Antibody substitutions against a rhodanese domain-containing protein

How does an antibody hold on to a surface that mixes greasy side chains, acidic groups and exposed backbone? Covering the greasy parts is favorable, but each polar group that gets buried gives up water and needs a new partner. That is the problem posed by our target, a rhodanese domain-containing protein from Coprobacillaceae.

Here is the target sequence: MLFGKKDIIKSKEINEAYKEFEEDTSIILLCVDEQVTFDECHPVGAQCFPLRIIEDEAKKMLDKDLKYYVYALRKGTSYTAAKKLVKLGYDAYDLGSSIPFRGPEEGFHKKNRKKRKK

And here is the starting antibody Fv: VH: EVQLVQSGAEVKKPGESLKISCKGSGYNFAHFKVGWVRQMPGKGLEWMGDILPRISKTTYSEKFKVQVTISADKSISTAYLQWSSLKASDTAMYYCARLSSGSIFTNNYYMSYWGQGTLVTVSS VL: DIVMTQTPLSLSVTPGQPASISCRSSQSLVDFLGSTALHWYLQKPGQSPQLLIYKASLRQSGVPDRFSGSGSGTDFTLKISRVEAEDVGVYYCSQSLQLPITFGQGTKVEIK

Binder residues carry the label VH or VL, and all others belong to the target. Numbering runs sequentially along each chain and follows no antibody scheme. Every structure and outcome here comes from a computer model, with no assay behind it. Each design is built from the running best and compared with it, beginning with the starting Fv.

1. We begin with VL L33Y, where the leucine rests against target Pro50 and Ile53. Predicted binding is reduced, so the leucine stays. The model cannot place this variant reliably, but a larger ring with a polar tip may suit that nonpolar patch poorly.

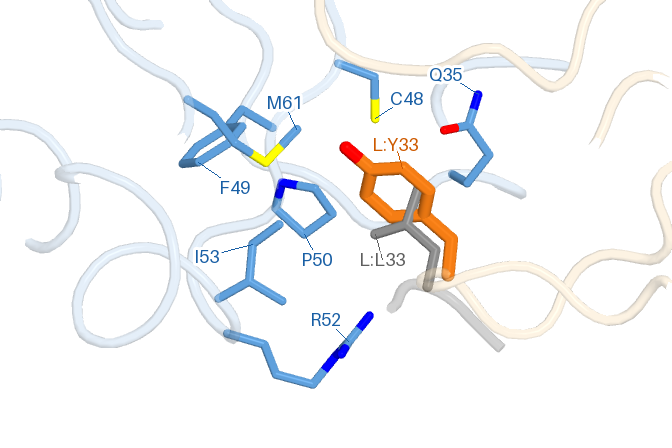
VL L33Y near target Pro50 and Ile53, with the old side chain gray, the new one orange and target residues blue. The close-ups each come from a single predicted structure, whose polar contacts are dashed; the text counts only contacts that most of the models share.

2. Now combine VL L33Y with VH R54Y and VH I104S. VH Arg54 hydrogen-bonds to the backbone of Phe21, Asp24 and Ile27 and lies against Phe21 and Thr25, while the backbone of VH Ile104 bonds to Gln47. Computed binding goes down sharply, and we keep none of these. No dependable pose emerges. Tyrosine cannot reproduce arginine's array of hydrogen bond donors, though that cost is not isolated here.

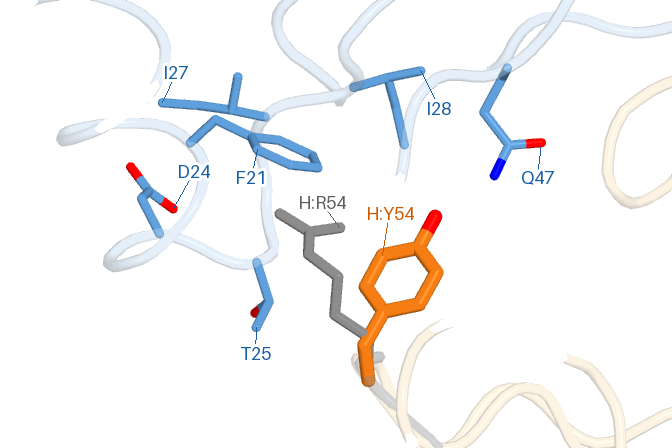
VH R54Y, laid onto the earlier pose, near target Phe21, Asp24 and Ile27.

3. This design carries VH F32P, R54I and F105N. Besides the arginine, it replaces VH Phe32, which touches Glu106, and VH Phe105, which sits among Ile28, Leu30, Gln47, Phe49 and Leu62. By the model, it is less likely to bind. Its geometry is uncertain, and with all three VH loops altered, we cannot blame any one substitution.

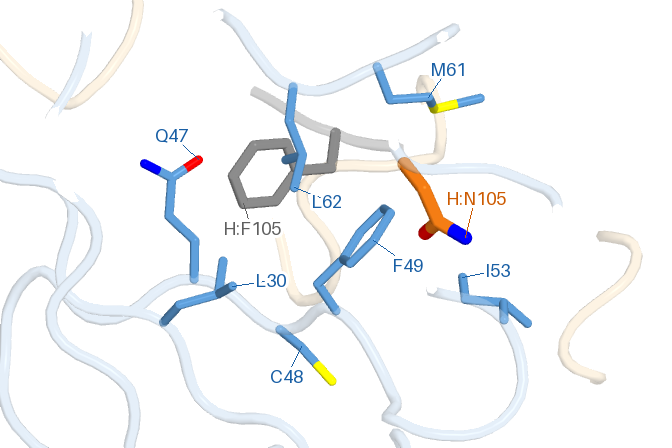
VH F105N beside target Leu30, Phe49 and Leu62.

4. Take VH S103P, at a serine in CDR-H3 that only grazes Gln47. The substitution is expected to hurt. There is no trustworthy pose to inspect, but proline removes a hydroxyl and a backbone NH and restricts the loop's shape, any of which could matter.

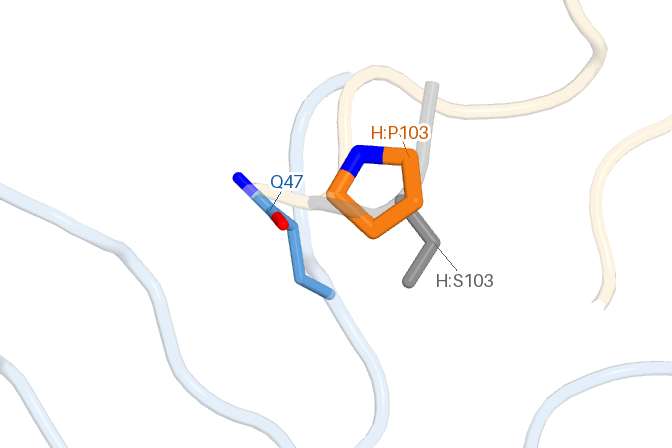
VH S103P beside target Gln47.

5. Next come VH H31F, R54L and F105V. VH His31 lies against Phe21, Val44 and Gly45, the arginine holds the target backbone, and the phenylalanine covers the patch around Phe49. This design is inferior by the score, and its placement is unresolved. Lost arginine hydrogen bonds are one plausible cause among several.

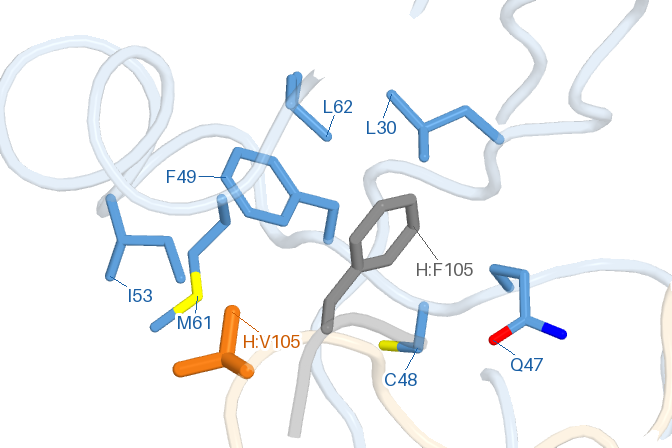
VH F105V with target Leu30, Gln47 and Phe49.

6. What about VH F105M alone, exchanging the ring beside Leu30, Phe49 and Leu62 for a flexible chain? Computed binding goes down, and the model settles on no clear arrangement. Methionine is nonpolar too, so hydrophobicity alone does not seem to decide what works here.

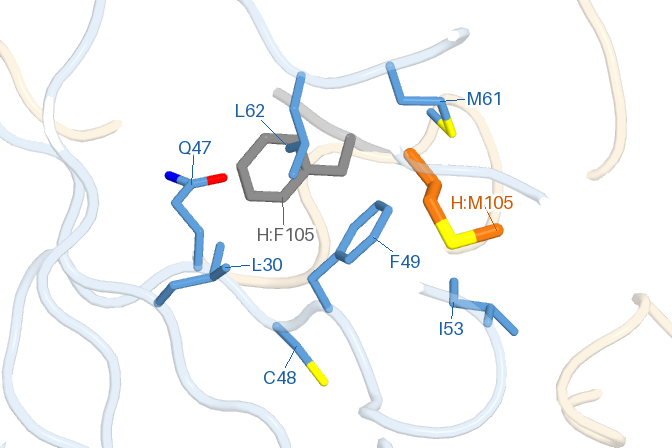
VH F105M with target Leu30, Phe49 and Leu62.

7. VH F32V replaces the CDR-H1 ring that leans on Glu106. Predicted binding is reduced, leaving the starting Fv as the running best. Without a reliable structure, we can only suppose that the short, branched valine fails to reach as far.

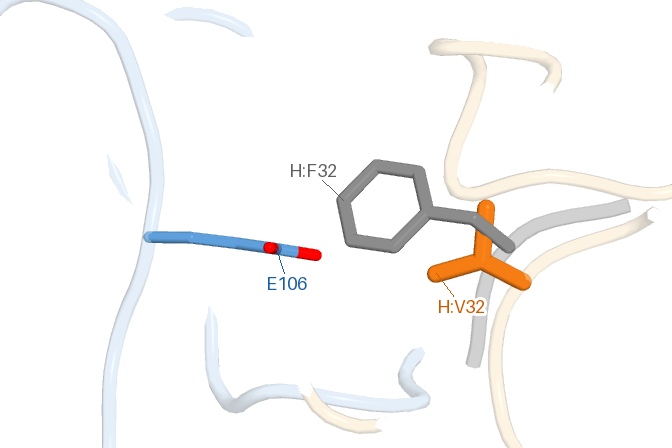
VH F32V next to target Glu106.

8. Consider VH F32W, R54G and G102E. These alter the ring on Glu106, the arginine on the target backbone, and a glycine whose own backbone bonds to Gln47. The combination is expected to hurt, and its contacts cannot be read with confidence. It removes the arginine's donors and may bring a negative charge near Asp39, but these effects cannot be separated.

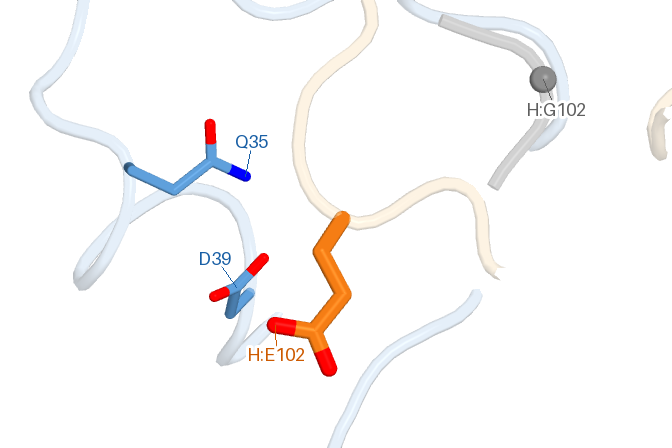
VH G102E, laid onto the earlier pose, with target Gln35 and Asp39.

9. Now we have VH H31I, I55T and F105W. The histidine touches Phe21, Val44 and Gly45, the isoleucine touches Thr25, and the phenylalanine occupies the Phe49 patch. Predicted binding is improved, and this becomes the running best. The pose shifts: VH Trp105 contacts Leu30, Gln47, Cys48, Phe49, Met61 and Leu62 and hydrogen-bonds to the Met61 backbone, while VH Gly102 and VH Ser103 bond to the Cys48 backbone. VH Ile31 keeps Phe21 and Gly45, and VH Thr55 has no steady partner. Meanwhile VH Asn28 leaves Val44, VH Phe32 trades Glu106 for Gly45, and VH Arg54 loses its bond to Phe21. The CDR-H3 gains may outweigh these losses, but the credit belongs to the whole set.

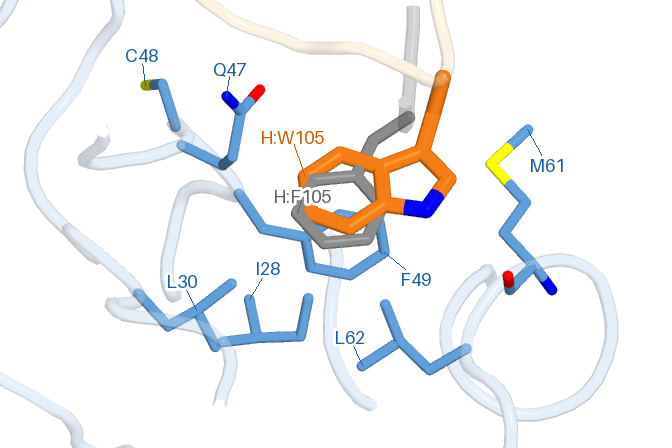
VH F105W among target Cys48, Phe49, Met61 and Leu62.

10. In CDR-L2, VL L58R replaces a leucine lying against Asp39 and Phe108. The result is inferior by the score, so the leucine stays. The arginine merely brushes Phe108 and forms no salt bridge with Asp39. The bonds from VH Gly102 to Cys48 and VH Trp105 to Met61 also disappear. It seems that packing is given up with no charge pairing in return.

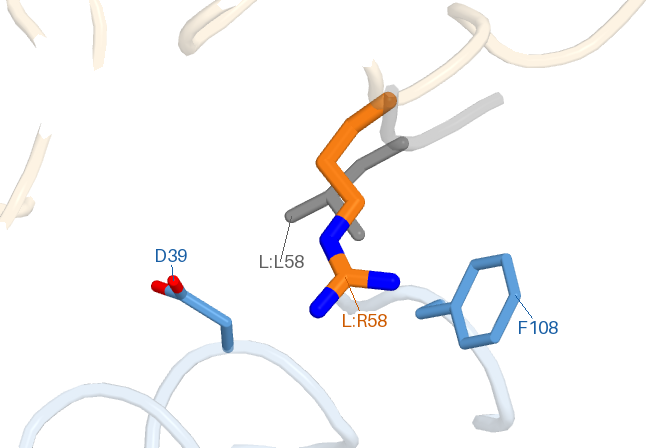
VL L58R with target Asp39 and Phe108.

11. This design joins VH I31H with VH S112M and VL I101Y. VH Ile31 touches Phe21 and Gly45, while the other two positions make no lasting contact. Computed binding goes up by a large margin, and all three are carried forward. The pose shifts again. VH His31 regains Val44, VH Phe32 returns to Glu106, and VH Arg54 recovers Phe21, although the hydrogen bonds to Cys48 are lost. VH Met112 just reaches Glu106, and VL Tyr101 has no steady target contact. The restored grip around Phe21 is a plausible explanation, but the histidine is not tested alone.

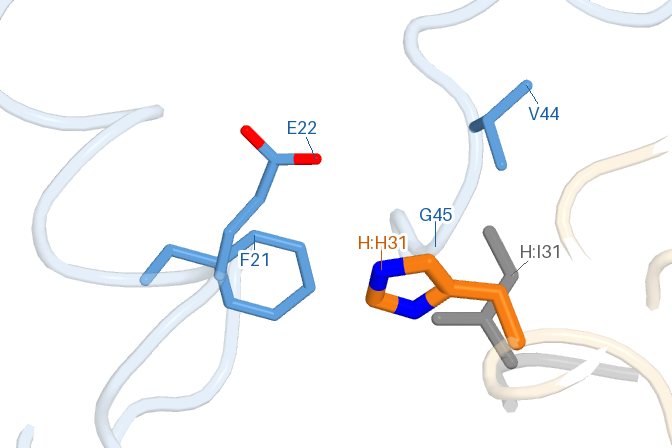
VH I31H, with the old binder laid onto the new pose, near target Phe21, Val44 and Gly45.

12. Next are VH R98I, VH G102S and VL K55A. VH Arg98 forms a salt bridge with Glu106, VL Lys55 forms one with Asp39, and the glycine skims Gln47. By the model, this design is far less likely to bind, and it is set aside. No reliable pose is found. Depriving both acids of their partners is a likely cost, though the serine may contribute.

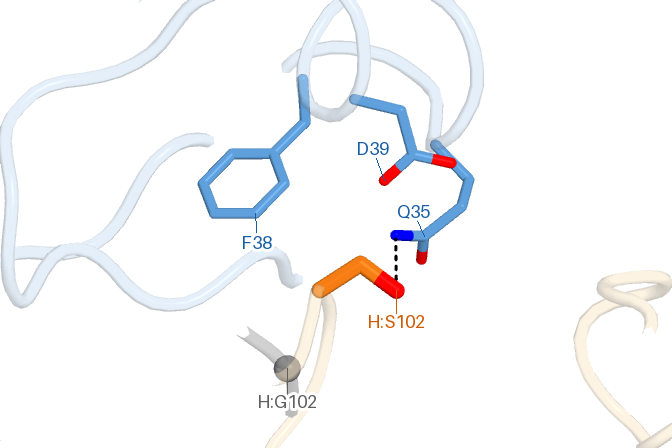
VH G102S near target Gln35, Phe38 and Asp39.

13. VH W105G removes the side chain that spans the Phe49 patch and bonds to the Met61 backbone. Predicted binding is improved, giving us a new running best. The glycine hardly meets Met61, but VH Ser101 now rests on Phe38, VH Gly102 pairs backbone to backbone with Cys48, and VH Ser103 bonds to Gln35. VH Ile104 loses its bond to Gln47; in this structure it bonds to the Cys48 backbone and covers Leu30, Phe49, Met61 and Leu62. Glycine probably gives the loop room or flexibility to settle differently, which methionine would not offer.

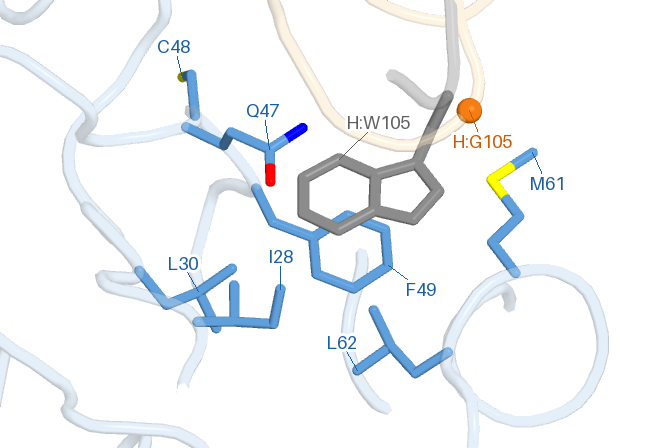
VH W105G with target Leu30, Cys48, Phe49 and Met61.

14. Now take VH F32L, VH Y109I and VL S35N. The phenylalanine contacts Val44 and Glu106, the tyrosine grazes Gln47, and the serine grazes Gln35. Computed binding goes down steeply, and the running best stands. VL Asn35 gains a hydrogen bond to Gln35, but VH Leu32 keeps only Val44, and VH Ile109 has no stable contact. VH His31 slips from Val44 and Gly45 toward Glu22, and VH Arg54 swaps its backbone partner Phe21 for Thr25. Disturbed CDR-H1 packing may cost more than the new bonds repay.

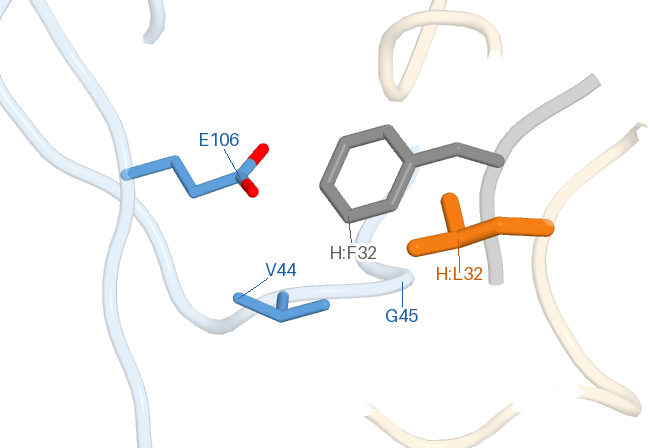
VH F32L beside target Val44, Gly45 and Glu106.

15. Here VH T55I and VH Y109N accompany VL S35N, at residues that lightly touch Thr25, Gln47 and Gln35, respectively. The design is far inferior by the score and is not kept. VH Ile55 meets Thr25 and VL Asn35 meets Gln35, while VH Asn109 finds no steady partner and VH Gly102 loses its bond to Cys48. Perhaps the tyrosine supports the shape of CDR-H3, but both designs that replace it also carry VL S35N, so either change could be responsible.

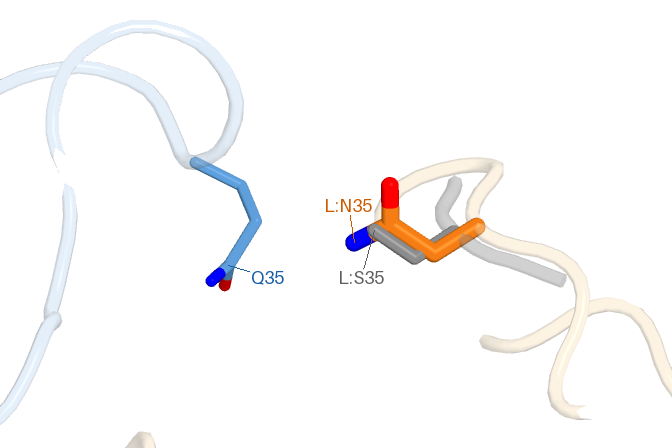
VL S35N next to target Gln35.

The best overall is design 13, with predicted binding far above that of the start and a confidently modelled interface. It differs from the start by VH I55T, F105G and S112M, and VL I101Y.

Its sequence is: VH: EVQLVQSGAEVKKPGESLKISCKGSGYNFAHFKVGWVRQMPGKGLEWMGDILPRTSKTTYSEKFKVQVTISADKSISTAYLQWSSLKASDTAMYYCARLSSGSIGTNNYYMMYWGQGTLVTVSS VL: DIVMTQTPLSLSVTPGQPASISCRSSQSLVDFLGSTALHWYLQKPGQSPQLLIYKASLRQSGVPDRFSGSGSGTDFTLKISRVEAEDVGVYYCSQSLQLPYTFGQGTKVEIK

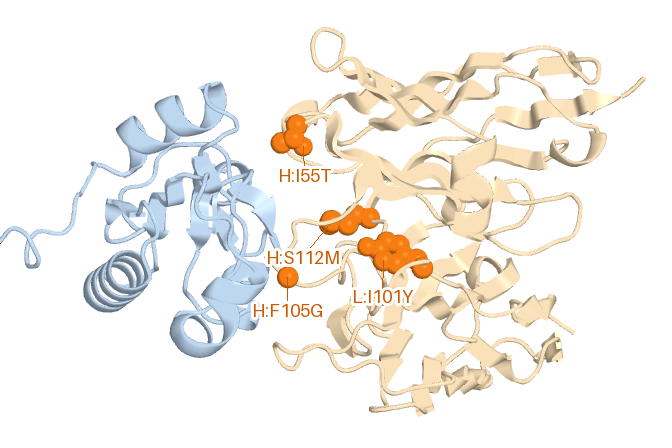
The whole final complex, with the target pale blue, the binder pale orange and side chains that differ from the start as orange spheres.

So what does this target want? For its exposed backbone, the predictions favor hydrogen bond partners: arginine at VH 54 for Phe21, Asp24 and Ile27, and the CDR-H3 backbone for Cys48. They favor small residues at VH 101 to 103 and glycine at VH 105, with VH Ile104 covering the Phe49 patch. The best model also sets VH His31 and VH Phe32 around Val44, puts nonpolar VL Phe32 and VL Leu33 against Ile53, and pairs Glu106 and Asp39 with positive VH Arg98 and VL Lys55.

As single substitutions, the predictions disfavor tyrosine at VL 33, arginine at VL 58, valine at VH 32, proline at VH 103 and methionine at VH 105. Less directly, from combined substitutions, they argue against removing VH Arg54 or the salt bridges, and against changing VH Tyr109 together with VL Ser35. Across CDR-H3, they appear to reward the fit of the whole loop more than the bulk of any one side chain.